Fitting a nanobody to a DUF86 domain-containing protein

The site on this DUF86 domain-containing protein mixes greasy helical side chains with charged residues and a loop. A binder has to cover the oily surface while compensating any polar groups it pulls away from water. Every structure and outcome here comes from computation, and none has been checked in the lab.

The target sequence: MKKSERTYIHFIEDIVESISKILNYTNSYNFDDFKNDDKTVDAVIRNLEIIGEASNKIPINIREKYSSVPWDEMYRMRNKAIHEYFGVDYEIVWDIVSNYLPENLSQIKDILEIES

The starting nanobody: EVQLQASGGGFVQPGGSLRLSCAASGYTSNIAAIGWFRQAPGKEREFVSAILTGFGGSTYYADSVKGRFTISRDNSKNTVYLQMNSLRAEDTATYYCAPSRELFYIYQEEAYLYWGQGTQVTVSS

Modelled complex:
């Protein structure tokens, strides 16, 4: 019971950690800096996938409790980021990183504080 | 499964305007974006515009249409519009709309799932 009660907290922690990494990796970047730094792009995309996968593993009752959080949007971040013949859309990745993730971090940190 | 149908095409003089509609039927869950593409005779299908279903409904445009075309979606999520202003002869094409489950590949026609019948736009004096 204790172990099962705390399993989903690890997924919340994973989301906080992965968003924090993305914001740290892109600190002081503009879009041109980002799109020309293949290592940072790859690291950001990897962490977006972790966010999406972790958000899908949070129990439905917790997602309903915090319904103001955009769980469906976070889940879609796990879309296939690499295709054999096509590159990722850097503009969309950058829009998510720069315009949405800072607010998401605040929201998920609040959840972590309440549930832990 | 989702089906999208483009409509609203027609004949218009250069400088004129048209509004295309993309009506959805069936399930629209798990759709990350709805995109407009166009194909002129003898040319490959090319990206025109896309709108995300989440993230505040962010919009993206091909360079050739920026400032002239506006994509929008109504709150019901069932219909997407493409407002085409300042039309030019080079905008003449069959216009298609299609859904994608891929958030990060919206410029790539291969990321789009189902292509319905297109709607013809002809810009001629």

Numbering runs sequentially along each chain, with no antibody scheme. Each step mutates the incumbent, the best nanobody so far.

Q: Is T53V/F104Y likely to gain or lose affinity?

A: Likely to gain, and it becomes the incumbent. In CDR3, Y104 keeps most of phenylalanine's hydrophobic contacts, trades target L48 for N79, and adds a hydrogen bond to the target's M77 backbone. In CDR2, V53 gains a backbone hydrogen bond to target R76. Either mutation could be responsible.

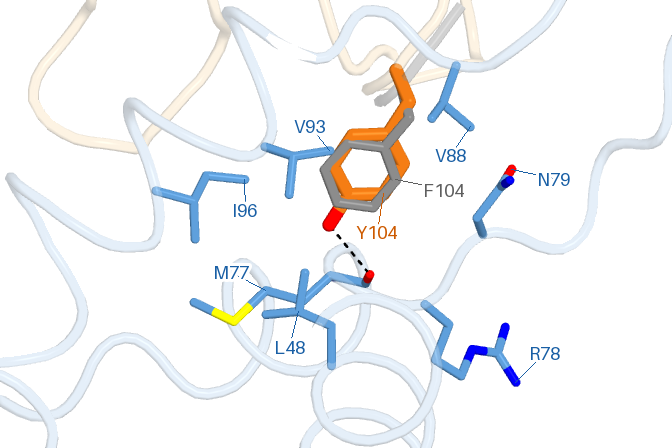
F104Y near target M77, N79 and V88, with the old side chain gray, the new one orange and target residues blue. Throughout, dashed lines are the polar contacts of just the one model drawn; a bond that most other predictions lack is treated as absent in the text.

Q: Is Y107R predicted to strengthen or weaken binding?

A: Predicted to strengthen it, so it carries forward. This CDR3 tyrosine lies against target D89 and hydrogen-bonds to E91. Arginine forms salt bridges with both, suggesting that positive charge suits this acidic patch.

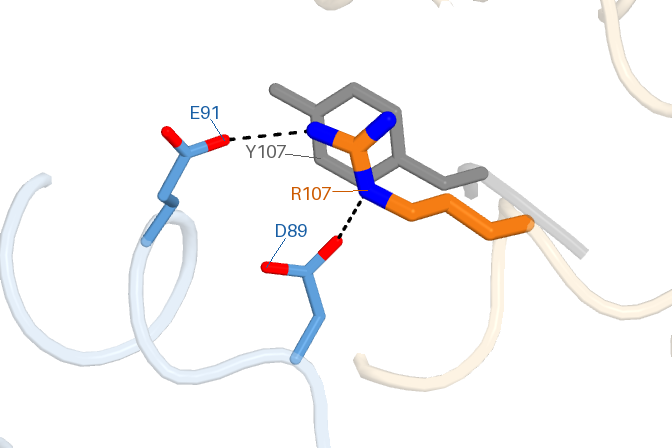
Y107R beside target D89 and E91.

Q: Is A32Y/G56F worth pursuing for binding?

A: No, predicted binding is far worse. A32 in CDR1 only grazes target R76, as G56 in CDR2 does target Y100. The aromatic rings may not fit, but the variant cannot be placed reliably enough to tell.

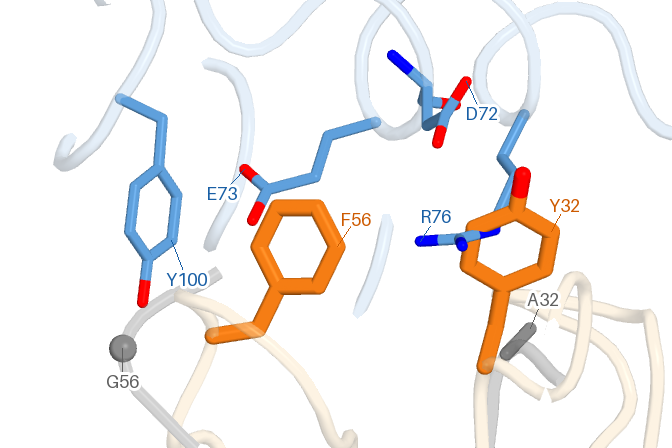
A32Y/G56F laid onto the earlier design's pose, near target E73, R76 and Y100.

Q: Would dropping Y104G mean missing a better binder?

A: No, predicted binding falls steeply, and no dependable binding mode emerges. Glycine removes the ring nestled among target M77, V88, I92, V93 and I96, probably leaving a cavity and loosening CDR3.

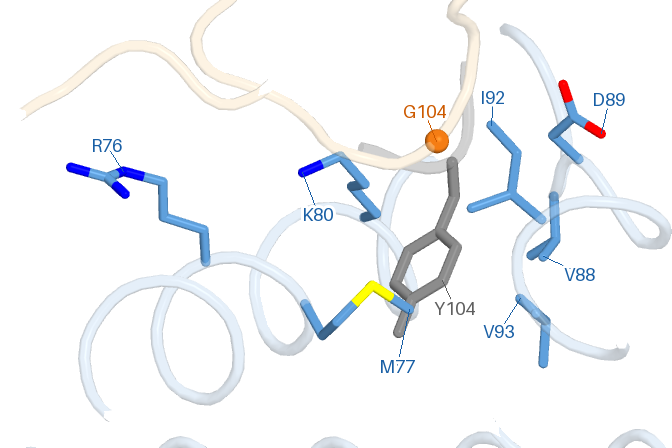
Y104G among target M77, V88, I92 and V93.

Q: Is affinity likely to rise or fall with N30D/I106V?

A: Likely to rise, making this the new incumbent. In CDR1, N30 has no lasting contact, while D30 just reaches target R76 and may attract its charge. In CDR3, valine rests on target I92 as isoleucine does. Binder E102 also gains a hydrogen bond to target H83. These contacts single out neither mutation.

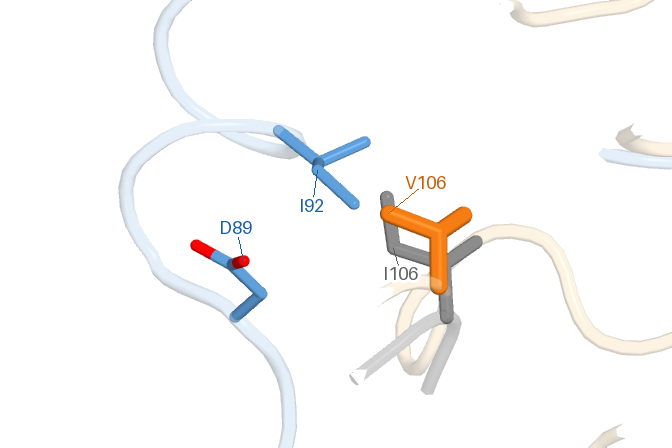
I106V beside target D89 and I92.

Q: Should we expect Y104L to strengthen or weaken binding?

A: It is predicted to weaken it greatly. Leucine keeps the backbone hydrogen bond with target D89 and touches V88 and V93, but loses the M77 bond and packing against M77, N79, I92 and I96. Being greasy is apparently not enough.

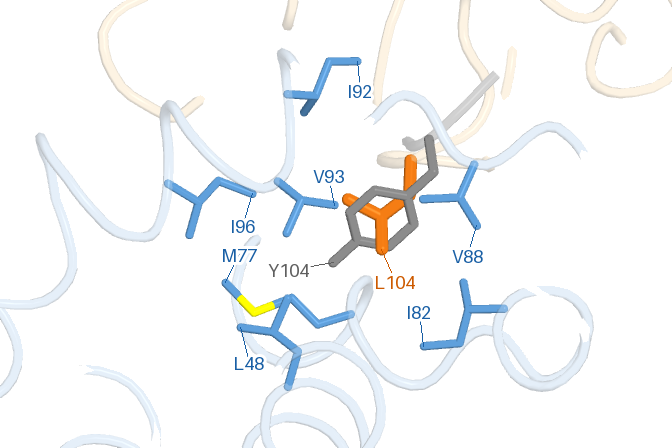
Y104L among target M77, V88, V93 and I96.

Q: Does G54N/L103K merit following up?

A: No, modelled binding is much poorer, with no trustworthy placement. G54 in CDR2 skims target E73 and R76, while L103 in CDR3 covers target I92 and I96. Burying lysine's charge there could be costly, though losing glycine's flexibility may also matter.

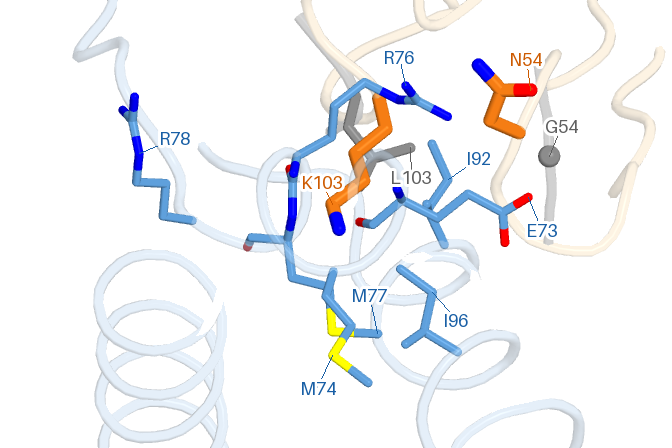
G54N/L103K laid onto the earlier design's pose, near target E73, R76, I92 and I96.

Q: If we pass over R107H, do we miss a better binder?

A: No, computed binding declines sharply. Histidine touches and hydrogen-bonds to target D89, but the salt bridges with D89 and E91 disappear, plausibly because histidine is shorter and mostly neutral. Binder Y60 also loses its hold on target E91 and D95.

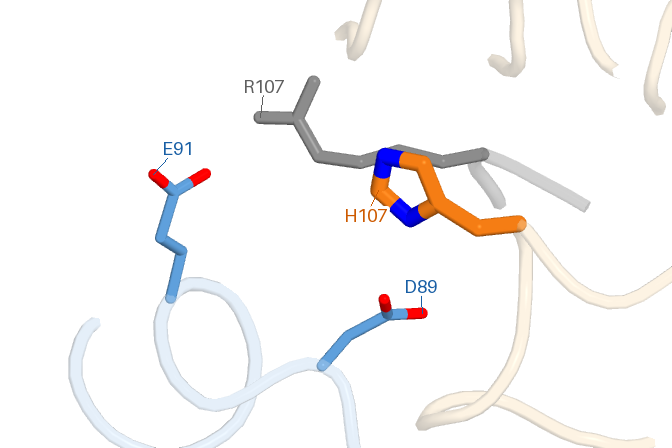
R107H beside target D89 and E91.

Q: Is A32P/G54R likely to gain or lose affinity?

A: Likely to lose a great deal. Both original residues lightly touch target R76, and the variant has no reliable docked structure. Proline could distort CDR1, or the new arginine could crowd CDR2 and repel target R76.

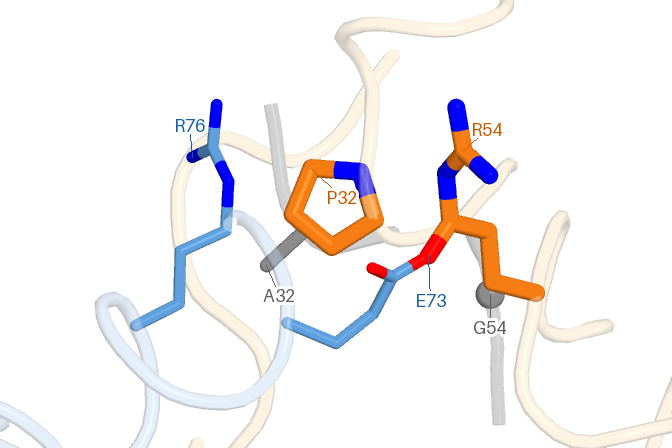
A32P/G54R near target E73 and R76.

Q: Is Y104F/V106I predicted to tighten or loosen binding?

A: Predicted to loosen it. Phenylalanine keeps the packing and adds target L48, but lacks the hydroxyl that bonds to target M77. Binder position 106 meets target I92 either way. The hydroxyl is a reasonable suspect, though binder E102 and Y105 also lose hydrogen bonds.

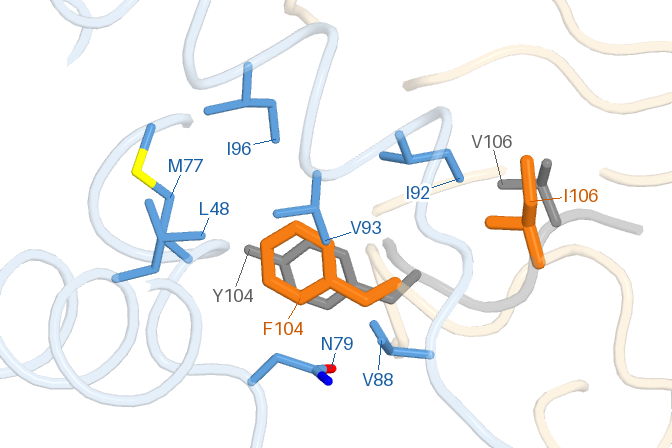
Y104F/V106I among target L48, M77, N79 and I92.

Q: Is Y104F/Q108N worth taking further?

A: No, it is expected to bind worse. In CDR3, N108 preserves glutamine's contact with target F86. F104 again gives up the bond to target M77, here along with N79 and I96 contacts. That adds to the case for tyrosine without isolating it.

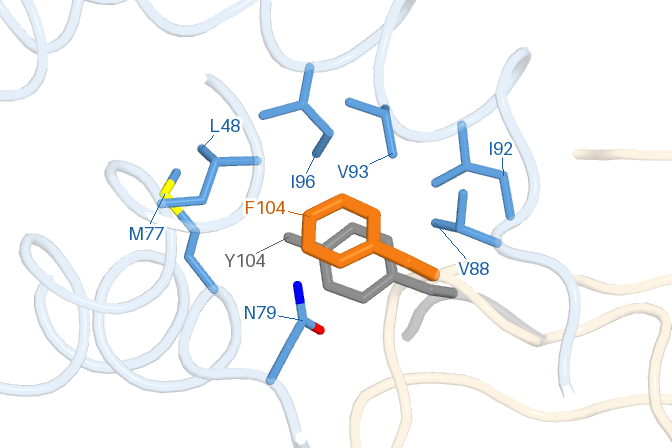
Y104F among target M77, N79 and I96.

Q: Would leaving out Q108I/E110W cost us a better binder?

A: No, predicted binding is about the same, so the incumbent stays. Both original CDR3 residues lean on target F86. Isoleucine remains there, while tryptophan meets target A81 and H83, which binder E102 stops contacting. The gains and losses may cancel.

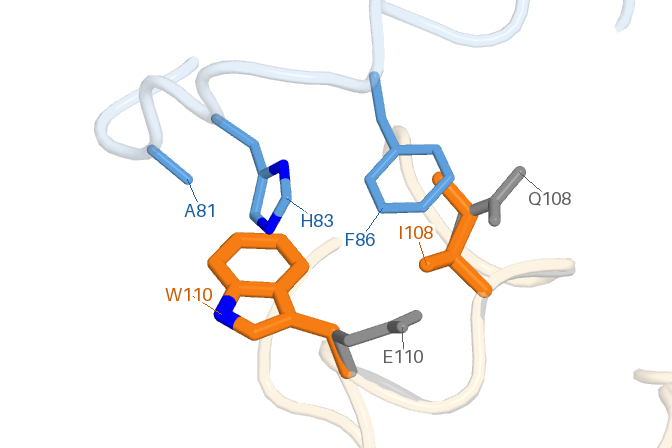
Q108I/E110W beside target A81, H83 and F86.

Q: Which way is affinity likely to move with S58R/Y105F?

A: Likely down. In CDR2, R58 turns a glancing contact with target D95 into a salt bridge. In CDR3, however, F105 loses tyrosine's hydrogen bonds to target N79 and the A81 backbone, plus packing against N79 and H83. Those losses may outweigh the bridge, or arginine may carry its own cost.

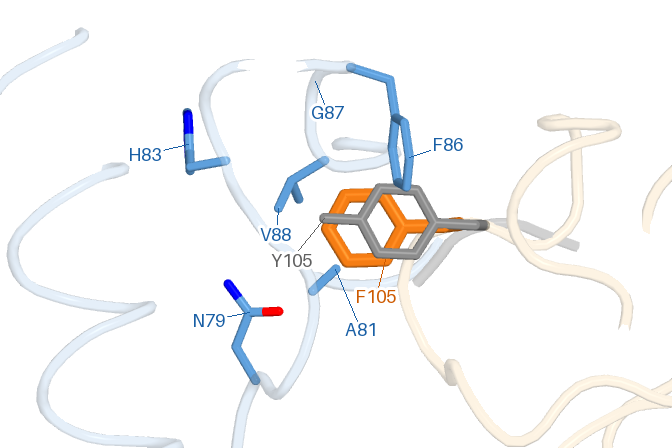
Y105F beside target N79, A81, H83 and F86.

Q: Is D30E predicted to strengthen or weaken binding?

A: Neither; predicted binding holds about level, and D30 stays. Both acids only brush target R76, so the extra length seems to matter little at this edge.

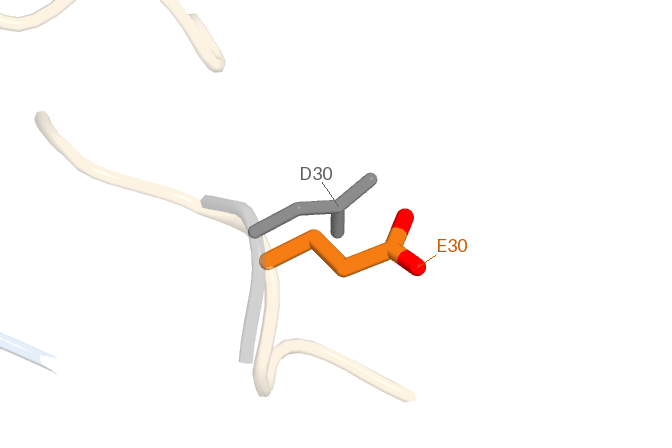
D30E, with no target residue close enough to draw.

Q: Is S29H/Y104L worth pursuing?

A: No, it is modelled to bind far worse. In CDR1, H29 retains serine's backbone hydrogen bond to target R76. L104 again loses target M77 and I96. Since Y104L alone causes a large predicted drop, it probably accounts for this one.

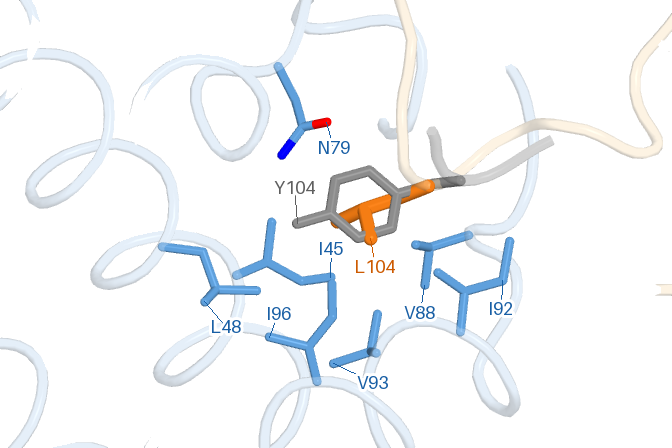
Y104L among target N79, V88, I92 and V93.

Q: Would skipping S58P mean overlooking a better binder?

A: No, predicted binding declines. Serine and proline both scarcely reach target D95, so direct contacts do not explain it. Proline may strain the backbone, consistent with binder E102 slipping off target A81 and binder Y105 losing packing against target N79.

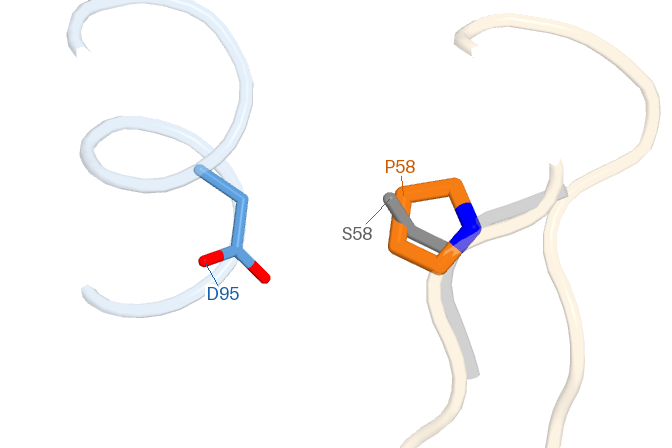
S58P near target D95.

Q: Is E102F/Y104M likely to gain or lose affinity?

A: Likely to lose heavily. In CDR3, F102 exchanges glutamate's contacts with target A81 and H83 for I82. M104 reaches target L48 but abandons M77, V88, I92 and I96. A flexible chain seems a poor substitute for the ring, although both mutations may contribute.

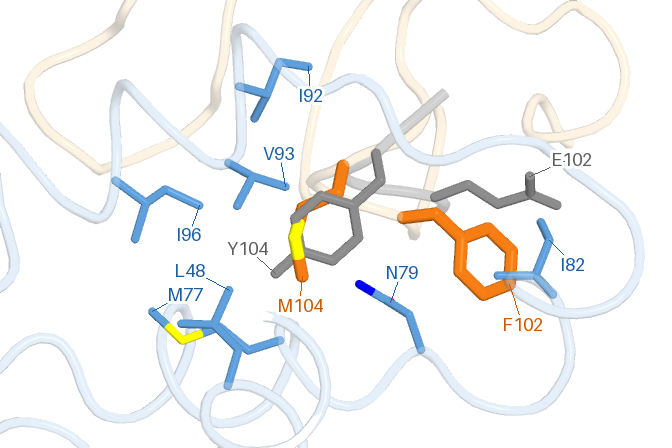
E102F/Y104M among target L48, M77, I82 and V93.

The best design overall carries N30D/T53V/F104Y/I106V/Y107R. Its interface is modelled with confidence, and it is predicted to bind far better than the start.

The final sequence: EVQLQASGGGFVQPGGSLRLSCAASGYTSDIAAIGWFRQAPGKEREFVSAILVGFGGSTYYADSVKGRFTISRDNSKNTVYLQMNSLRAEDTATYYCAPSRELYYVRQEEAYLYWGQGTQVTVSS

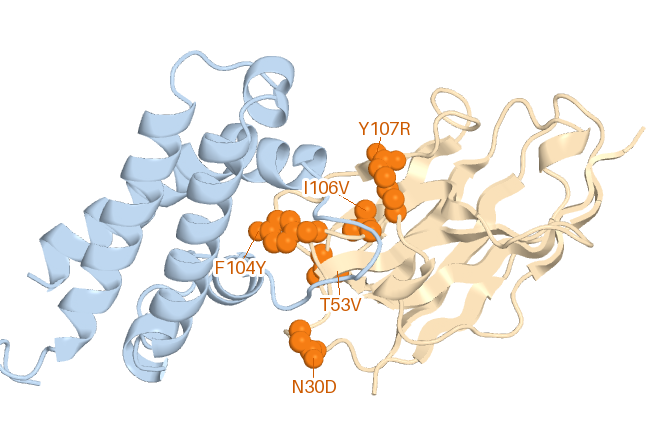
The final complex, with the target pale blue, the binder pale orange and side chains that differ from the start as orange spheres.

Against this target, the predictions favor an interface centered on CDR3. Binder position 104 prefers tyrosine, whose ring covers the hydrophobic patch while its hydroxyl reaches the target's M77 backbone. Position 107 prefers arginine, facing target D89 and E91. Around them, the best design keeps greasy L103 and V106 on target I92, Y105 bonded to the target loop, and aromatic F55 and Y60 against the helices, though their individual contributions are untested.

Binder position 30 accepts either acid, and 108 and 110 show some tolerance. The predictions argue against non-aromatic residues at 104, histidine at 107 and proline at 58. More tentatively, since the evidence comes from paired mutations, they discourage removing the hydroxyl at 104 or 105, putting charge at 103, or enlarging the small residues at 32, 54 and 56.